# A nanobody against the helical face of an Hpt domain

The nanobody covered a mostly helical surface of an Hpt domain-containing protein from Desulfocapsaceae. This surface combined a hydrophobic patch of phenylalanine, leucine and methionine with a short loop and a helix bearing small residues, a histidine and an asparagine. All structures and binding effects described here were predicted by computation, and none was measured.

Target sequence: MATAEWNTGCMAIPKEERIEQIQEYLVEKFHLPREQISEMLPNFIGALVSHMDKLDVAFRSGDLIALGRAGHTMKGALLNLGINDCVDIAFELEQKGKAMDTTTDYSALLGELRERLGGLIR

Starting nanobody: QVQLQESGGGLVQTGGSLRLSCKASGRDFRDYSMAWSRQAPGKQREFVASINSSNGATYYSGSVKGRFTVSRDNAKETVYLQMNDLKPEDSAVYYCAAGSYGGPLLSPEAADYWGRGTQVTVSS

This is the structural model for those sequences.
Amino acid sequence: MATAEWNTGCMAIPKEERIEQIQEYLVEKFHLPREQISEMLPNFIGALVSHMDKLDVAFRSGDLIALGRAGHTMKGALLNLGINDCVDIAFELEQKGKAMDTTTDYSALLGELRERLGGLIR
Amino acid sequence: QVQLQESGGGLVQTGGSLRLSCKASGRDFRDYSMAWSRQAPGKQREFVASINSSNGATYYSGSVKGRFTVSRDNAKETVYLQMNDLKPEDSAVYYCAAGSYGGPLLSPEAADYWGRGTQVTVSS
Repeated sequence: MATAEWNTGCMAIPKEERIEQIQEYLVEKFHLPREQISEMLPNFIGALVSHMDKLDVAFRSGDLIALGRAGHTMKGALLNLGINDCVDIAFELEQKGKAMDTTTDYSALLGELRERLGGLIR
Repeated sequence: QVQLQESGGGLVQTGGSLRLSCKASGRDFRDYSMAWSRQAPGKQREFVASINSSNGATYYSGSVKGRFTVSRDNAKETVYLQMNDLKPEDSAVYYCAAGSYGGPLLSPEAADYWGRGTQVTVSS
């Protein structure tokens, strides 16, 4: 019996499709020339990989304040690229971490974030 | 905490030039990507130009590319916007913004700090 949830588009987007979405967003929102986007995009993606690593390090350290600050940084990067389906997860990491909430399943939030970003951050 | 203060706005004729400055005060200016945005009456705030914290790379809206130049002086903790060949549609309040996530600052929602703005008016 298949589950009732239809979340395939939200769970994992192929890297090439995600890149196309980001490029369209940058053109439409900020009117950036496509040549300029091609130059900047690898650095933006590299920054996402770095931010994901910093989230993992903060989580493993047990320092919830550091995790919340790393969530804030990731949220900013995601907003800049228009990756809105991941923004809520980063915002929750920020909020719950800064509040030192011990009831939040941070491992699950990090796993969901990593899964949604998928091949973009591999 | 970072505070940003823009200056250099004013009235200029079409085809003229202005140079805007944004003085930042606070820690670790080198770690912030900086951007200029502008807002004309009745319009949404729009991206103008950014300069990346890590490698100094610059990016421009297509509407200003070739006419405007963004630069930074880390020793003076100041970012500049040189505006040449000004047109009436460039009239707006220009805002400086700072963000600390390592890439170019584009989205207003991604900025951590904003300045108060400086008015640029281009007359025909």

Numbering runs sequentially along each chain and follows no antibody scheme. Each variant was made from the incumbent, the best design up to that point, and compared with it.

At the start, the binder's Phe47, Tyr59, Tyr60 and Gly62 met the target between Phe30 and Met40. CDR3 stretched from the hydrophobic patch across the target helix carrying His72 and Asn80.

## Binder Tyr101 and the helix beneath it

The first variant, Tyr101Arg/Asp112Ser in CDR3, was computed to be unfavorable. Tyr101 had rested on target Thr73, Ala77 and Asn80, with a backbone hydrogen bond to His51, whereas arginine only grazed His51. Ser112 lost the aspartate's hydrogen bond to target His72, and binder Pro104 came away from target Met40. A flexible, charged side chain probably covered this helix less well than a flat ring, though either swap could have carried the cost.

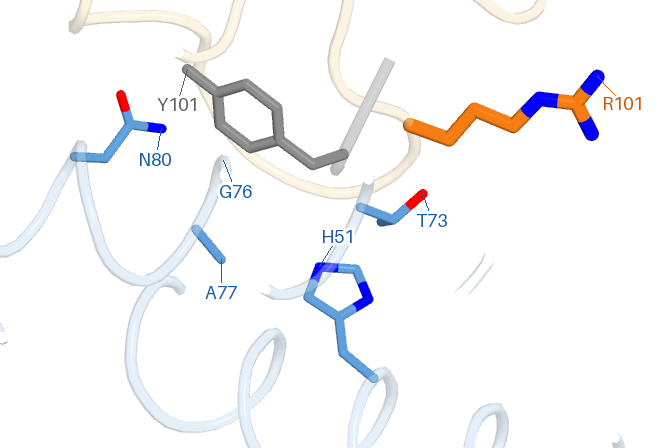
Tyr101Arg is shown with the old side chain in gray, the new one in orange, and target His51, Thr73, Gly76, Ala77 and Asn80 in blue. Here and below, any dashes link polar atoms that lie close in one sampled model; the description keeps to bonds found in a majority of the models.

Tyr101Ala/Ala110Ile was predicted to destabilize the complex. Alanine at 101 kept only faint contact with target His51 and Thr73, and binder Pro104 again left target Met40. Ile110 reached target Leu79 and Asn80 as well as Gly76, which Ala110 had already touched. That extra packing apparently could not make up for the missing ring.

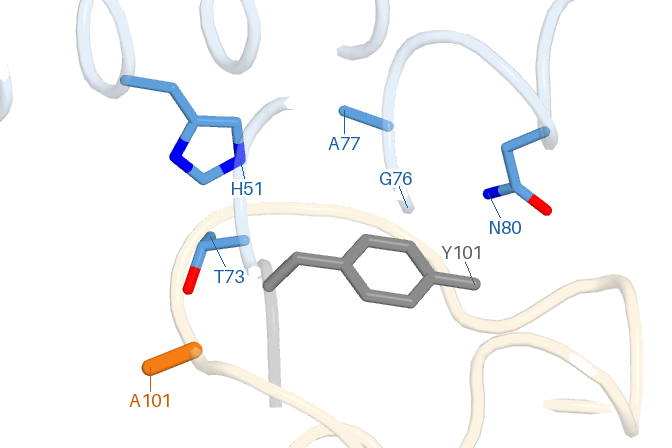
Tyr101Ala is shown with target His51, Thr73, Ala77 and Asn80.

Pairing a CDR2 swap with one in CDR3, Tyr59Glu/Tyr101Leu was computed to be unfavorable. Leucine preserved the backbone bond to target His51 and lay against Gly76, Ala77 and Asn80, but missed Thr73. Glu59 kept target Met40 and lost Gln36. Binder Pro108 replaced Leu106 against target Phe30, while binder Ala110 gained target Asn80. Since leucine retained much of the tyrosine's role, part of the penalty may have come from placing a carboxylate beside methionine.

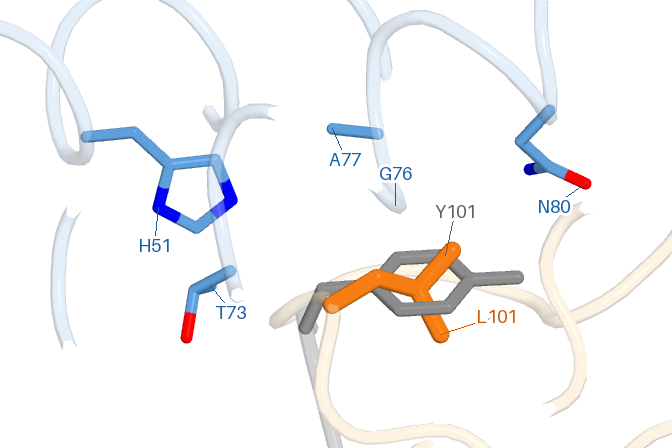
Tyr101Leu appears beside target His51, Thr73, Gly76, Ala77 and Asn80.

## CDR3 along target Phe30 and Asn80

Gly103Leu/Asp112Tyr was predicted to destabilize the complex severely. Gly103 had made no lasting target contact, while Asp112 had hydrogen-bonded to target His72. The variant could not be placed reliably on the target, so there were no new contacts to interpret. Glycine permits tight turns that leucine can strain, and tyrosine is a bulky, uncharged substitute for aspartate, but both explanations remained conjecture.

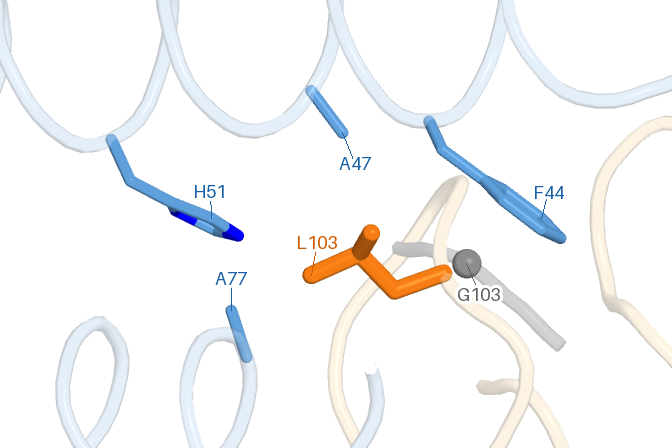
Gly103Leu is shown with target Phe44, Ala47, His51 and Ala77.

The adjacent swaps Leu106Ile/Ser107Leu were computed to be strongly unfavorable. Leu106 had nestled among target Phe30, Met40, Phe44 and Asn80, and Ser107 had touched Phe30 and Asn80. Both had hydrogen-bonded to Asn80 through their backbones. No trustworthy binding geometry emerged for the variant. Branching next to the backbone at 106, or added bulk at 107, may have disrupted this close fit.

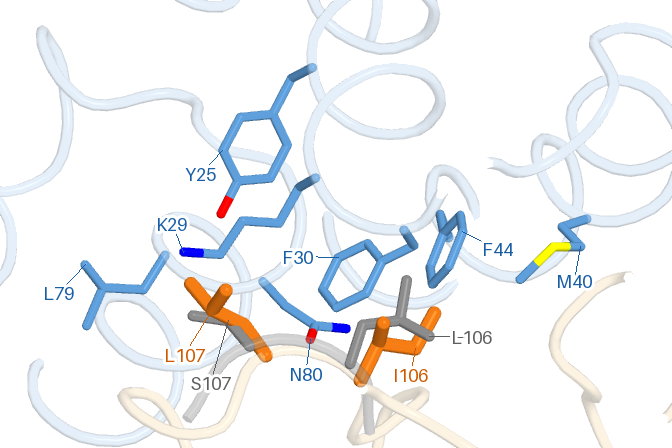
Leu106Ile/Ser107Leu is shown among target residues including Phe30, Met40, Phe44 and Asn80.

For Leu106Ile/Ala110Leu, the prediction was a large destabilization. Ile106 still touched target Phe30 and Phe44 but lost Met40 and Asn80, including the backbone hydrogen bond. Leu110 spread over target Gly76, Leu79 and Asn80, and binder Asn55 gained a hydrogen bond to target Asn43. Meanwhile, binder Phe47 and Pro104 lost target Phe30 and Met40, respectively. Both Ile106 variants fared badly, suggesting that shape mattered here as well as hydrophobicity, although that swap was never tested alone.

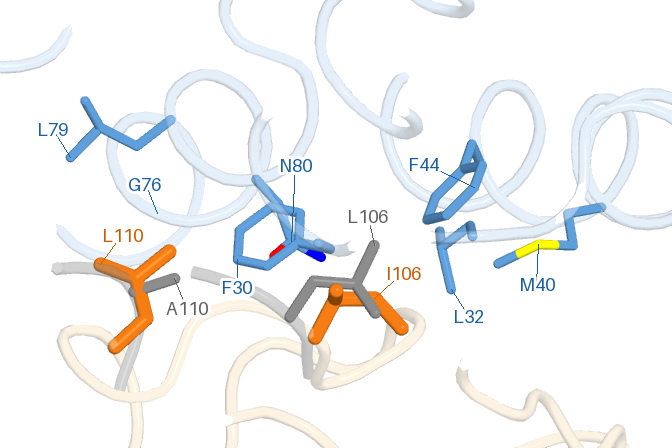
Leu106Ile/Ala110Leu appears with target Phe30, Met40, Phe44, Gly76, Leu79 and Asn80.

Pro104Phe/Leu105Phe was computed to be roughly neutral, and the incumbent stayed. Phe104 lay against target Phe44, Ala47, Ala77 and Asn80, giving up proline's Met40 contact and backbone bond to Asn80. Leu105 had only brushed Asn80, but Phe105 bonded to it through the backbone and also reached target Leu26, Phe30, Leu32 and Phe44.

Elsewhere, binder Ser107 gained a hydrogen bond to target Asn80, and binder Pro108 and Glu109 picked up target Phe30 and Lys29, respectively. In exchange, binder Leu106 lost Phe30 and its bond to Asn80, and binder Tyr101 lost target Ala77. The gains and losses appeared to cancel.

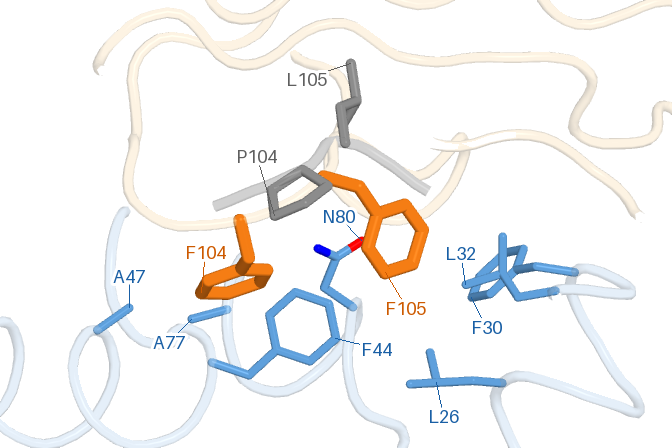
Pro104Phe/Leu105Phe is shown with target Leu26, Phe30, Leu32, Phe44, Ala47, Ala77 and Asn80.

Asn52Ser/Ser107Ala was predicted to stabilize the complex and became the incumbent. Position 52 in CDR2 had no persistent target contact before or after. Ala107 kept target Phe30 and the backbone bond to Asn80, though its packing against Asn80 lapsed, as did that of binder Pro104 against target Met40. A methyl group may have suited the neighboring phenyl ring better than a hydroxyl, which is costly to bury. The contacts alone did not explain the gain, and Ser52 may have contributed indirectly.

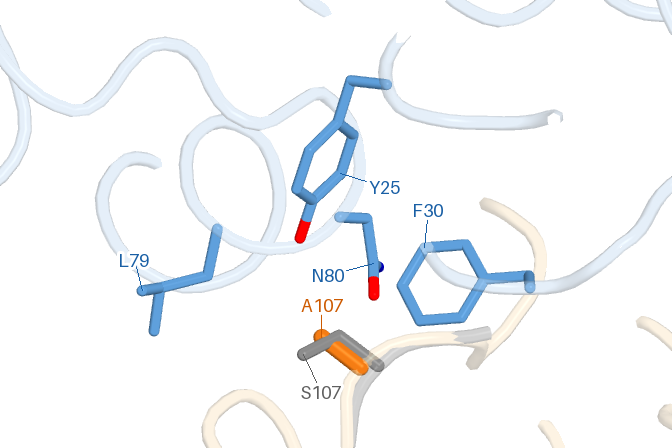
Ser107Ala is shown beside target Tyr25, Phe30, Leu79 and Asn80.

## CDR1 and the margins of CDR3

Made on that background, Asp28Gly/Gly99Ser was computed to be favorable, and both swaps were carried forward. Neither position, in CDR1 and CDR3 respectively, engaged the target consistently in either form. Binder Pro104 regained target Met40, while binder Leu106 lost target Phe44 and binder Ala110 left target Gly76. These shifts suggested an indirect effect on how CDR3 settled, without showing which swap was responsible.

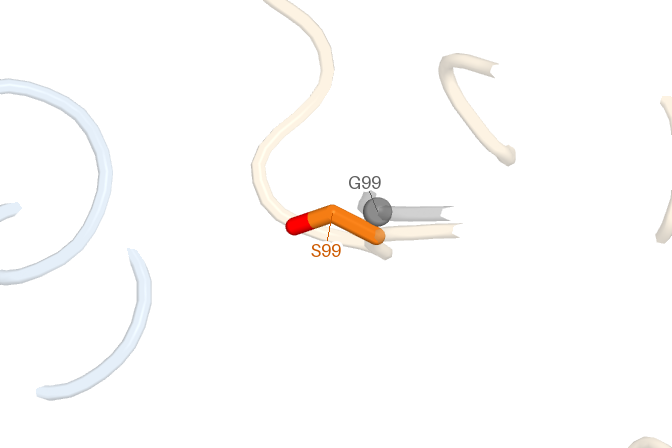
Gly99Ser is shown with no target residue near enough to draw.

The CDR1 pair Arg30Ser/Asp31Ser left predicted stability essentially unchanged and was not kept. These binder positions made no sustained contact with the target before or after, so their opposite charges seemed dispensable when removed together.

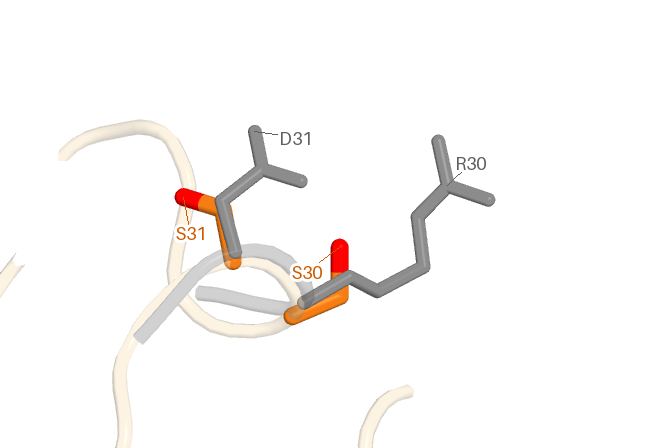
Arg30Ser/Asp31Ser is shown without target residues, as none lay close enough.

Arg30Ser/Pro108Ala was computed to be about neutral, leaving the incumbent in place. Neither the old nor the new residues held a regular target contact. Proline restricts the backbone, but this part of CDR3 apparently had little need of that restraint.

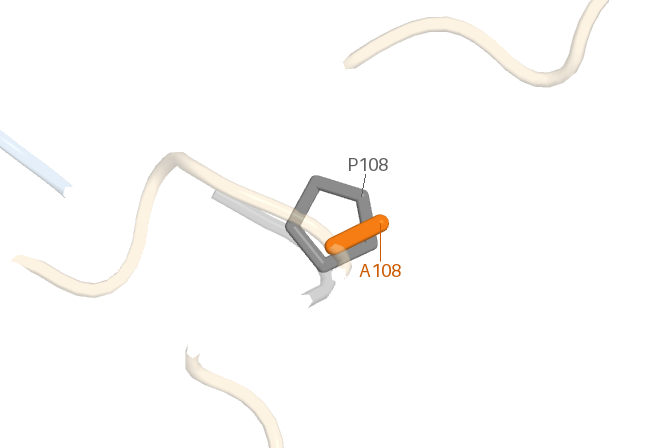
Pro108Ala appears with no target residue in drawing range.

## CDR2 and its CDR3 neighbors

Tyr59Phe/Leu106Asp was predicted to destabilize the complex greatly. In the incumbent, Tyr59 lay on target Gln36 and Met40, while Leu106 touched target Phe30 and bonded to Asn80 through its backbone. The variant had no dependable bound arrangement. Burying a carboxylate in the hydrophobic patch was a plausible cause, although losing the tyrosine hydroxyl could also have mattered.

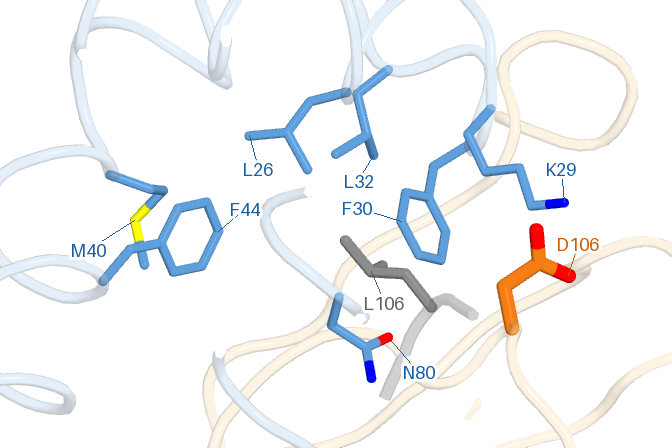
Leu106Asp is shown among target Leu26, Phe30, Leu32, Met40, Phe44 and Asn80.

With Ser53Ala/Ala57Arg, computed stability hardly moved, and the swaps were not retained. Both CDR2 positions remained without settled target contacts, which probably explained why even a large, charged arginine was tolerated.

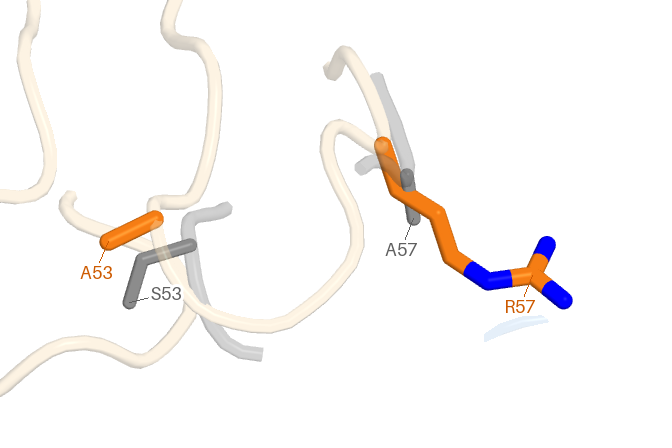
Ser53Ala/Ala57Arg is shown with no target residue close enough to include.

Tyr59Ile/Tyr101Arg was computed to be highly unfavorable. The incumbent's Tyr101 covered target Phe44, Thr73, Gly76, Ala77 and Asn80. Arginine kept Thr73 and Gly76 but shifted toward target His72, hydrogen-bonding to its side chain and backbone. Ile59 added target Leu32 to Gln36 and Met40. Binder Ala107 gained target Leu79, binder Ala110 moved from Leu79 to Gly76, and binder Pro104 lost Met40. The new hydrogen bonds apparently could not compensate for what the tyrosines had provided.

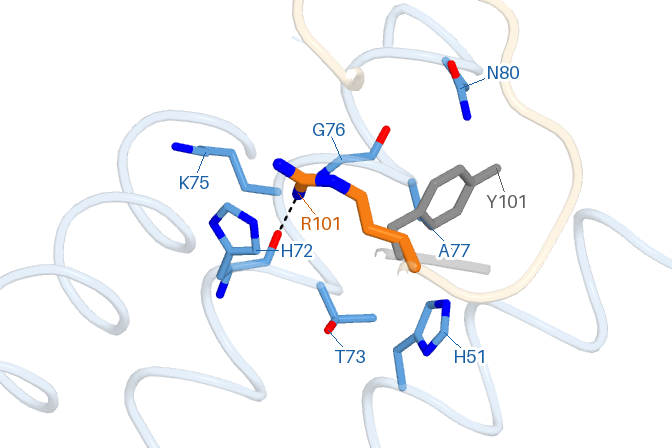
Tyr101Arg is shown with target His72, Thr73, Gly76, Ala77 and Asn80.

Tyr59Phe/Ser100Asn was predicted to destabilize the complex by a wide margin. Phe59 retained target Gln36 and Met40, and position 100 merely traded a glancing contact with target His72 for one with Thr73. Binder Tyr101 gained target His51, and binder Ala110 slid from target Leu79 to Gly76. Such modest changes did not explain so large a penalty. The hydroxyl at 59 or the small serine at 100 may have mattered in a less direct way.

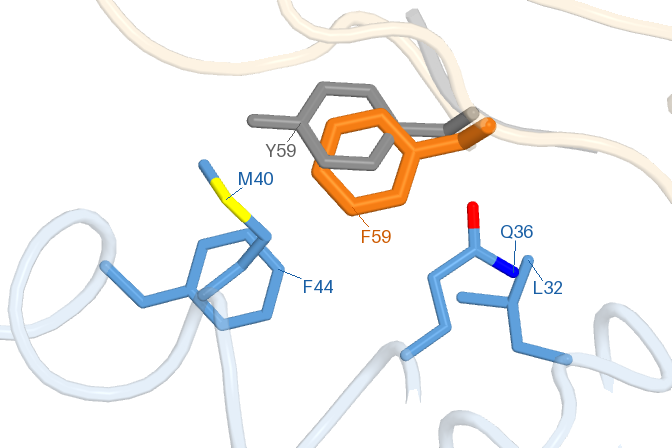
Tyr59Phe appears beside target Leu32, Gln36, Met40 and Phe44.

## The interface as a whole

The best design carried Asp28Gly/Asn52Ser/Gly99Ser/Ser107Ala. It was computed to be far more favorable than the starting nanobody, and its interface was predicted with confidence.

Final nanobody: QVQLQESGGGLVQTGGSLRLSCKASGRGFRDYSMAWSRQAPGKQREFVASISSSNGATYYSGSVKGRFTVSRDNAKETVYLQMNDLKPEDSAVYYCAASSYGGPLLAPEAADYWGRGTQVTVSS

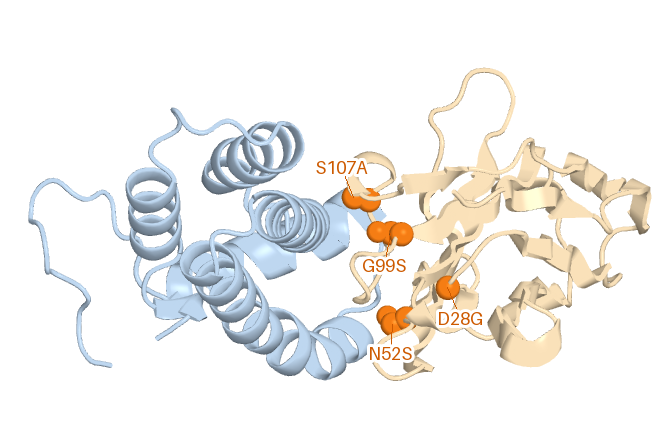
The whole final complex is shown with the target in pale blue, the binder in pale orange, and side chains that differ from the start as orange spheres.

The predictions favored a CDR3 whose backbone hydrogen-bonded to target Asn80 from Pro104, Leu106 and Ala107. These nonpolar residues also met the hydrophobic patch, with proline on target Met40 and Phe44, and leucine and the small alanine on Phe30. Binder Tyr101 supplied a broad aromatic surface over target Thr73, Gly76 and Ala77. Alongside it, binder Glu109 and Ala110 touched target Leu79, and Asp112 offered target His72 a hydrogen-bonding partner.

Outside CDR3, the favored design kept aromatic Phe47 against target Phe30 and Leu32, and Tyr59 against target Gln36 and Met40. The backbones of binder Tyr60 and Gly62 bonded to target Gln36 and His31, respectively.

The predictions disfavored every variant that replaced binder Tyr59, Tyr101, Leu106 or Asp112, and those with larger residues at 100, 103, 107 or 110. Because all swaps came in pairs, these were warnings about combinations more than verdicts on single positions. Extra contacts from bulkier side chains brought no computed gain. The predicted improvements came from small residues in and around the binding loops, with the aromatic packing and the backbone bonds to target Asn80 preserved.